# Changing a nanobody against a DUF86 protein

Our target is a DUF86 domain-containing protein from Gammaproteobacteria.

Target sequence: MTDTGITLYLSEVTRHIDEYIHELDELSQIDSLNSRDYRAAERLLQLMTEVCIGLSKHWLKQHKSSTSSNAYQTFSELTNLGFLSEAELLSWRKIIGLRNALVHDYLNIDQSIVKTVIKKQHYITMHVFSIKAITELKKDS

Starting nanobody: QVQLQESGGGLVQPGGSLRLSCAASGSISSLDAVGWYRQPPGKQREWVATIIKDGSTIYADSVKGRFAISRDNAKNTVYLQMNDLKPEDTAVYYCNALLGGSQSWGQGTQVTVSS

This is the structural model for those sequences.
Amino acid sequence: MTDTGITLYLSEVTRHIDEYIHELDELSQIDSLNSRDYRAAERLLQLMTEVCIGLSKHWLKQHKSSTSSNAYQTFSELTNLGFLSEAELLSWRKIIGLRNALVHDYLNIDQSIVKTVIKKQHYITMHVFSIKAITELKKDS
Amino acid sequence: QVQLQESGGGLVQPGGSLRLSCAASGSISSLDAVGWYRQPPGKQREWVATIIKDGSTIYADSVKGRFAISRDNAKNTVYLQMNDLKPEDTAVYYCNALLGGSQSWGQGTQVTVSS
């Protein structure tokens, strides 16, 4: 990716992240989430997770000649390189697990998990990771 | 679990400045991130600014160029310098500390921008 290409990519990703975080914050302030709110929350968490996975793959590529197609393995490799703690990696296992359930097992989604992520703002972990990744990608662009 | 205490809020005229402090009960140099959030009257809490472990900073568009986040590791304190304040900056300001997957929130400090 050229300097202009990565600059445009990071600018666009930043705009999407800002939108997703704003909407997640709105949902976190709703006392009782209705079914439409839950569907919005699920989609926003999926989108935010996909953005983070994409960033993680770009980040890892700067540091290794070969990369993984597996999302969790990408975060595990960043952890092995010292960019994430073991506690952060544990959080990402749960986040990726939720994304996989939303995509592949939607009939069995436990709304209490989605509610907890929204009400406890566990998505802040995703926002912080995106900041770390974007910061690193700008250094080597 | 880090405990956080905000201070420095108050009443200020439009165009004025305030500096908020977020004092931590433990070392802030080990935290993954410290962020400022605000909740305007009758509105949702929104993200304002973040400083990450390596010292890098990022800001919401609405405050870019007017606000500056910084830290003093020796004092275990994160600051938010707010310049050119506008009525829409009126809010309760909270700090948030992230370590691993765990978060800590302060109790908030009121900022009121009014003529």

All the structures and binding outcomes here are computational predictions, and none has been measured.

## S56E and Q103D

We begin with two acidic changes. The binder's S56, in CDR2, grazes target T135, while its Q103, in CDR3, rests on target I124 and hydrogen-bonds to the backbone of target Q121.

The pair is predicted to be very harmful, so we keep the starting design. No reliable complex emerges. Shortening Q103 may cost its hydrogen bond, though either change could be responsible.

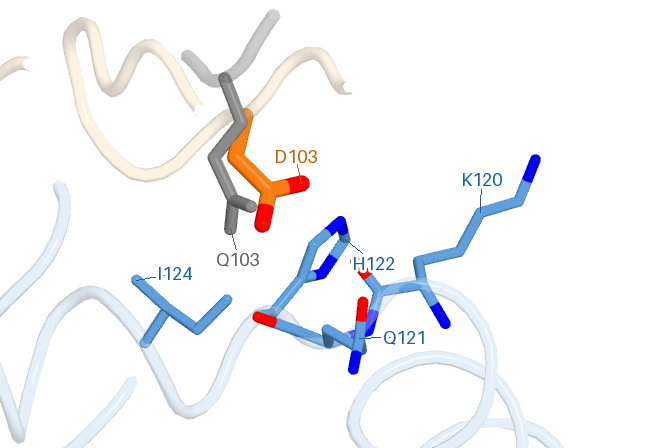
Q103D near target Q121 and I124, with the old side chain gray, the new one orange and target residues blue. Only one of the repeated predictions is pictured each time, with dashes for its possible hydrogen bonds; the text goes by what most predictions agree on, which may be fewer bonds.

## A33K

In CDR1, the binder's small A33 sits against target V128. Suppose we make it lysine.

The prediction is that this is very harmful, and the binder cannot be placed with confidence. A long, charged side chain probably suits this hydrophobic spot poorly.

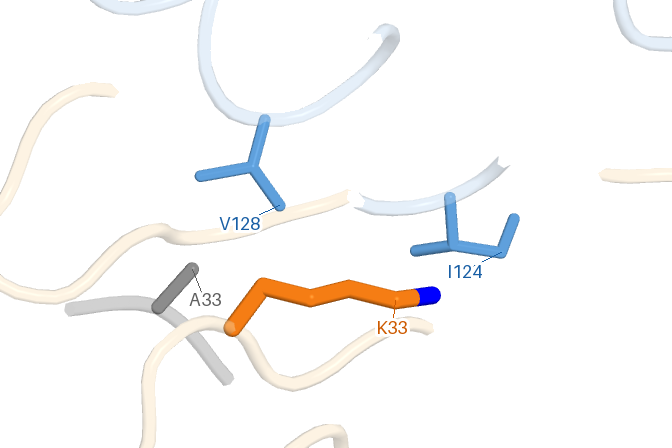
A33K beside target I124 and V128.

## T50S and I58V

Now we trim a methyl group from each of two CDR2 residues, T50 and I58, both touching target I131.

This variant is predicted to be harmless, but no gain, so we leave it behind. V58 holds the contact and S50 nearly loses it, suggesting some tolerance in the packing here.

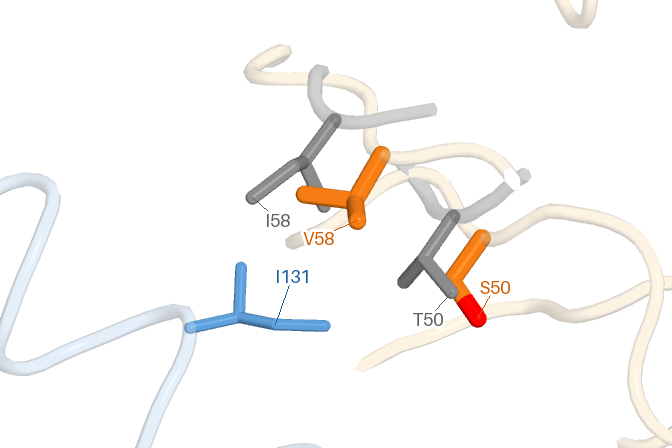
I58V and T50S around target I131.

## L98I

The binder's L98, in CDR3, lies against target V128. Isoleucine keeps its size but branches nearer the backbone.

This change is predicted to be harmful. I98 meets target T125 instead, and the binder's Q103 gains a hydrogen bond to the backbone of target K120. Perhaps the earlier branch fits awkwardly against this helix.

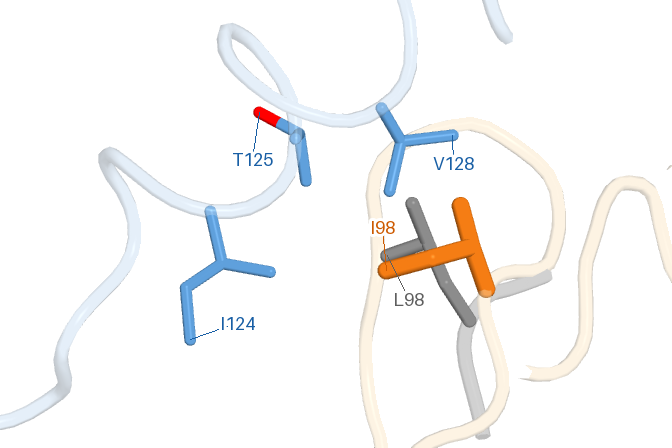
L98I with target I124, T125 and V128.

## D54T, L98G and G101F

In CDR2, D54 forms a salt bridge with target K139 but also sits near the like charge of target E136. In CDR3, L98 contacts target V128, and G101 skims target S91 and T125.

Together, the changes are predicted to be helpful, and this becomes the best design so far. T54 and G98 make no lasting contacts. F101 spreads across target S91, K94, I95, H122 and T125, its backbone hydrogen-bonding to S91. New packing or relieved repulsion could explain the gain, but this variant cannot separate them.

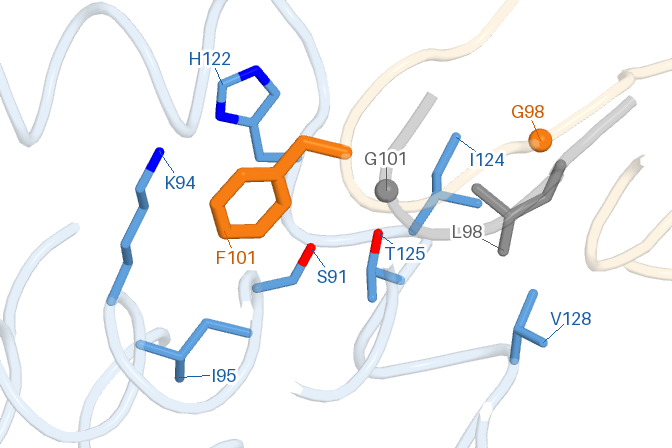
G101F and L98G with target S91, K94, I95, H122, T125 and V128.

## D32F

The binder's D32, in CDR1, now hydrogen-bonds to target S85 and leans on target E88, acid against acid. Phenylalanine removes that charge.

It is predicted to be very harmful, leaving no dependable pose. The ring may be too bulky or too nonpolar for this polar patch.

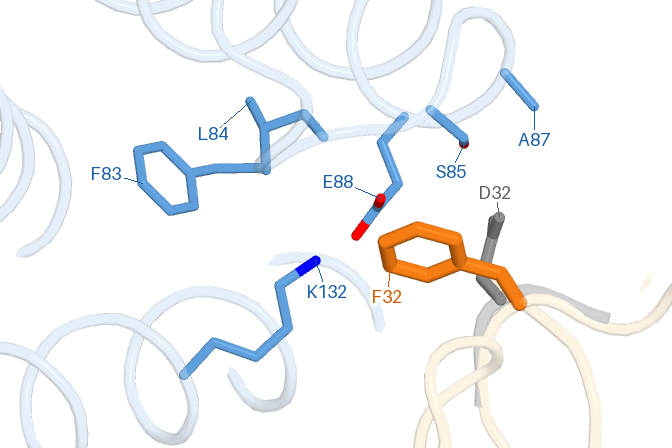
D32F laid onto the earlier design's pose, near target S85, A87 and E88.

## F101G

What if we return CDR3 position 101 to glycine? That removes the ring lying across target S91, K94, I95, H122 and T125.

The reversal is predicted to be helpful, so the best design so far carries just D54T and L98G. G101 only brushes the target, while the binder's Q44 gains a hydrogen bond to target H22. Notice that the ring, for all its contacts, is apparently a liability. Glycine may let the loop settle more comfortably.

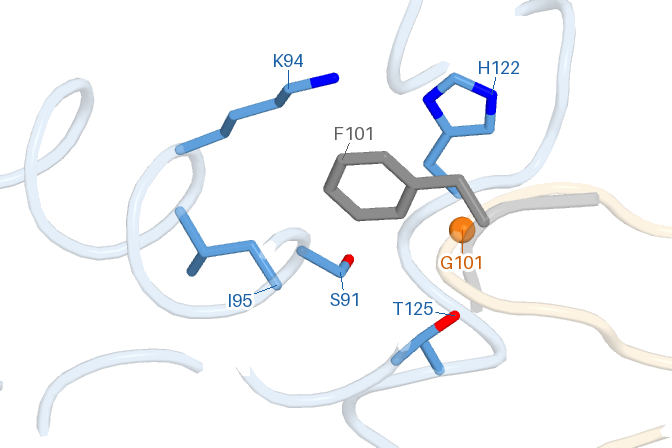
F101G facing target S91, K94, I95, H122 and T125.

## A33M, I52P and L99Q

Here we change all three binder loops. A33 now grazes target V128, I52 rests on target K132, and L99 just reaches target A87.

The combination is predicted to be very harmful. M33 contacts target I124 and V128, P52 keeps target K132, and Q99 has no steady partner. The binder's D32 also loses target S85 and E88. Proline might distort CDR2, or methionine might displace CDR1.

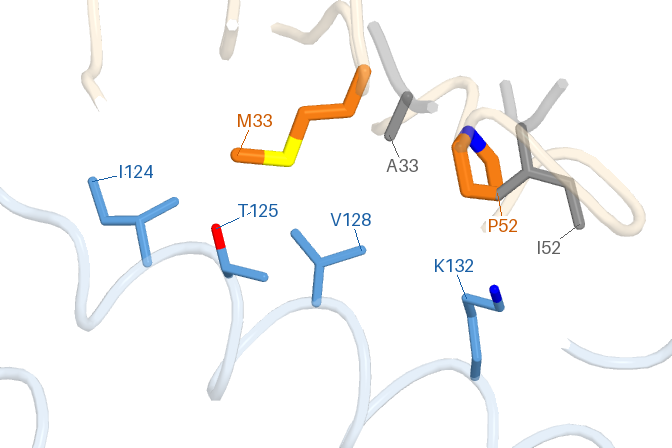
A33M and I52P with target I124, V128 and K132.

## I58D and G100F

The binder's I58 lies against target I131, K132 and T135. Over in CDR3, the backbone of G100 hydrogen-bonds to target T125.

Changing both is predicted to be very harmful. The binder shifts, with F100 making broad contact around target S91, I95 and H122, while D58 only skims target T135 and K138. The salt bridge from binder R45 to target D25 disappears. Lost packing at 58 may matter, as may a ring pulling CDR3 out of place.

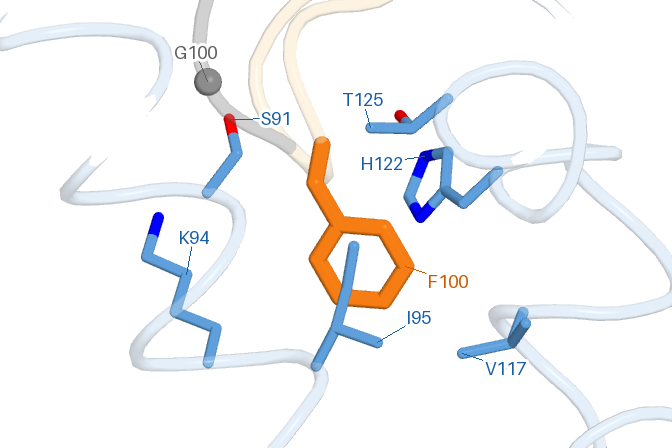
G100F near target S91, I95, H122 and T125, with the old binder laid onto the new pose.

## N96L

At the base of CDR3, N96 scarcely reaches target I124. Leucine puts a hydrophobic side chain beside that hydrophobic neighbor.

The change is predicted to be very harmful, and no convincing complex forms. The contacts don't explain why, although asparagine might support the loop's shape.

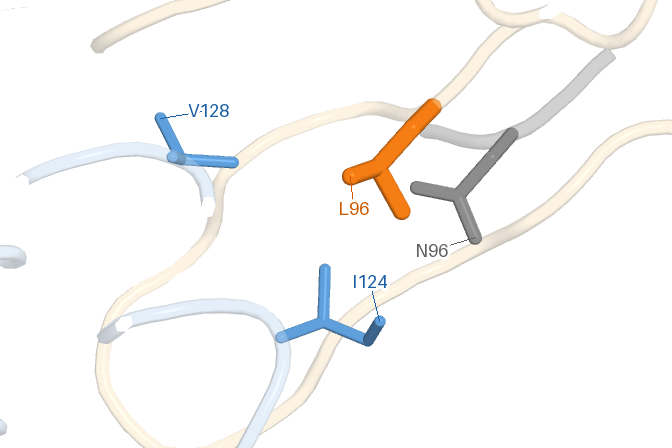
N96L beside target I124 and V128.

## I58K and G98L

We put lysine in place of the binder's I58, which touches target I131, K132 and T135. We also restore leucine at 98, where glycine has no steady contact.

This pair is predicted to be helpful, making the best design so far the starting sequence plus D54T and I58K. In a shifted pose, K58 forms a salt bridge with target D18 and still touches target I131, while L98 regains target V128. Lysine plausibly does two jobs, packing with its stem and pairing with its tip, though either change may drive the gain.

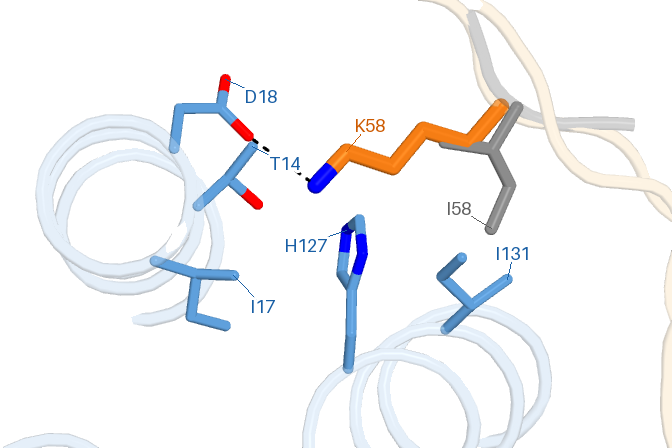
I58K with target D18, H127 and I131, the old binder laid onto the new pose.

## I52L, K58L and G100R

The binder's I52 contacts target I131 and K132, its K58 pairs with target D18, and its G100 backbone hydrogen-bonds to target S91.

Replacing all three is predicted to be very harmful, with no trustworthy pose to inspect. Leucine cannot keep the salt bridge, and arginine may crowd CDR3, but we cannot single out a cause.

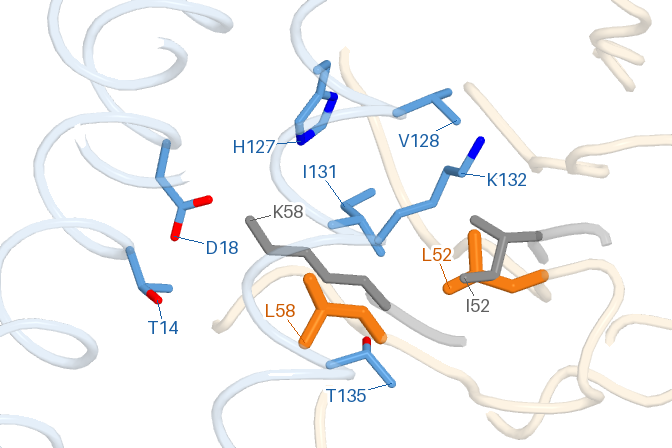
K58L and I52L near target D18, I131 and K132.

## T50I and S56N

In CDR2, T50 sits on target I131 and S56 on target T135. Both grow a little here.

The result is predicted to be harmless, with no advantage, so neither change is carried forward. I50 adds contact with target H127 and N56 keeps T135, but the binder's R45 loses target Q29 and Q121. Gains and losses may simply cancel.

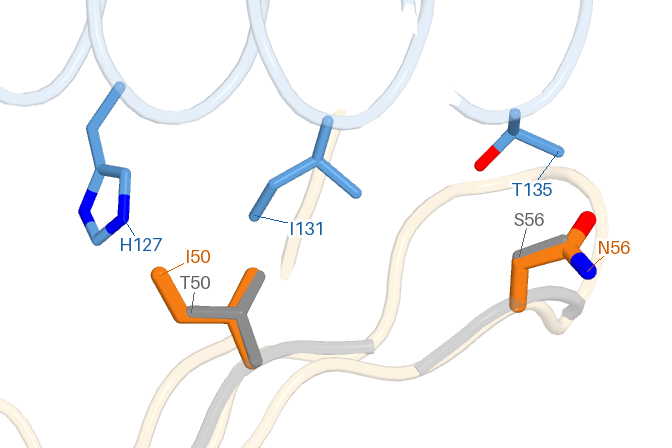
T50I and S56N along target H127, I131 and T135.

## D32S, I52K and Q103E

Now we rearrange the binder's charges. D32 adjoins target E88, I52 touches target I131 and K132, and Q103 engages target I124 and the Q121 backbone.

This variant is predicted to be very harmful, and its placement is uncertain. K52 could repel target K132, and glutamate lacks the amide that lets Q103 donate a hydrogen bond.

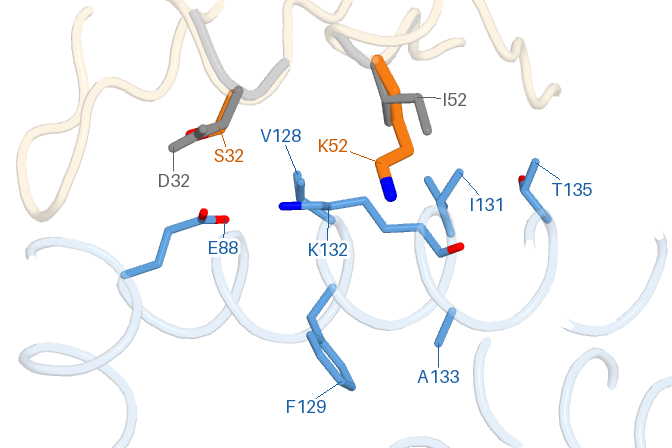
I52K and D32S laid onto the earlier design's pose, near target E88, I131 and K132.

## G101K

Back in CDR3, G101 lightly touches target S91 and T125. We give it a lysine side chain.

That alone is predicted to be very harmful. K101 lands near target K94, and the backbone hydrogen bond of binder G100 moves from target S91 to T125. Repulsion probably compounds this position's apparent dislike of bulk.

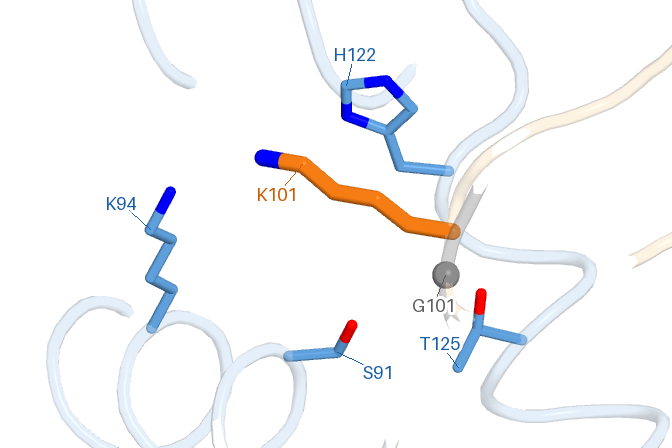
G101K with target S91, K94, H122 and T125.

## T50F, I52D and K58D

These three CDR2 residues all contact target I131. I52 also touches target K132, and K58 pairs with target D18.

The set is predicted to be very harmful. As the binder shifts, F50 meets target I131 and K132, D52 hardly reaches K132, and D58 touches I131 and hydrogen-bonds to target T135. These contacts apparently cannot repay the lost salt bridge and the lost packing of binder A33 and Y37.

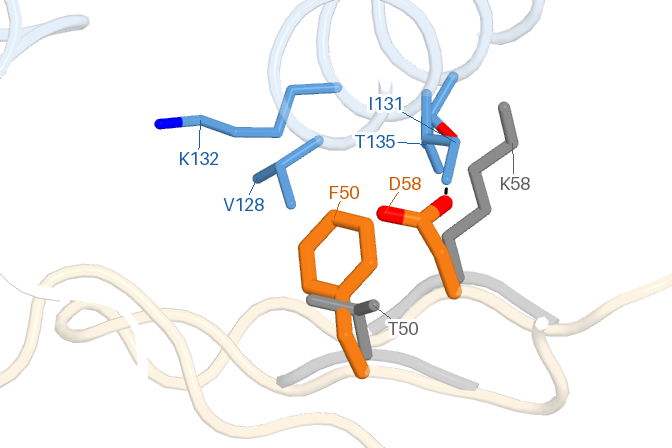
K58D and T50F near target I131, K132 and T135, with the old binder laid onto the new pose.

## What this target wants from a binder

The best design overall carries just D54T and I58K, and is predicted to bind far better than the start, with a confidently modelled interface.

Final nanobody: QVQLQESGGGLVQPGGSLRLSCAASGSISSLDAVGWYRQPPGKQREWVATIIKTGSTKYADSVKGRFAISRDNAKNTVYLQMNDLKPEDTAVYYCNALLGGSQSWGQGTQVTVSS

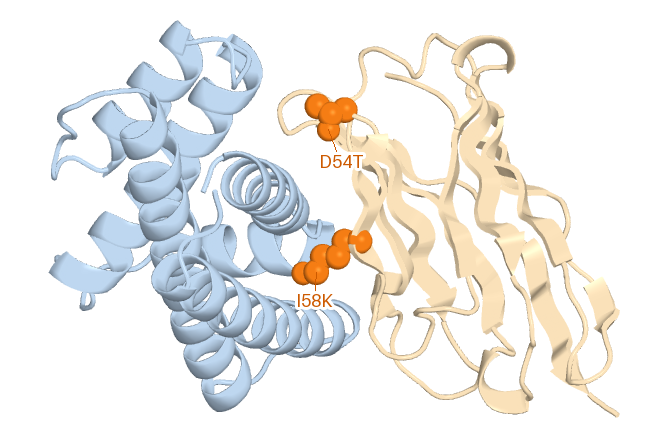
The whole final complex, with the target pale blue, the binder pale orange, and D54T and I58K as orange spheres.

So what do the predictions favor? First, hydrophobic contact along one target helix: binder Y37 and W105 on target I124, W47 on H127, a small A33 and leucine at 98 on V128, and T50 and I52 on I131. Binder position 50 appears to tolerate modest changes in size.

Second, they favor polar partners around that core: binder K58 for target D18, binder Q103 and R45 for target Q121, and the binder's G100 backbone for target S91. Neutral threonine at binder position 54 belongs to every improved design, though it is never tested alone.

Finally, they favor keeping glycine at binder position 101, and they disfavor phenylalanine at 32, lysine at 33, leucine at 96 and isoleucine at 98. Acids at 58 or 103, bulk at 100 and replacements for I52 also look risky, although we see those only alongside other changes. And as F101 shows us, touching more of the target does not necessarily improve predicted binding.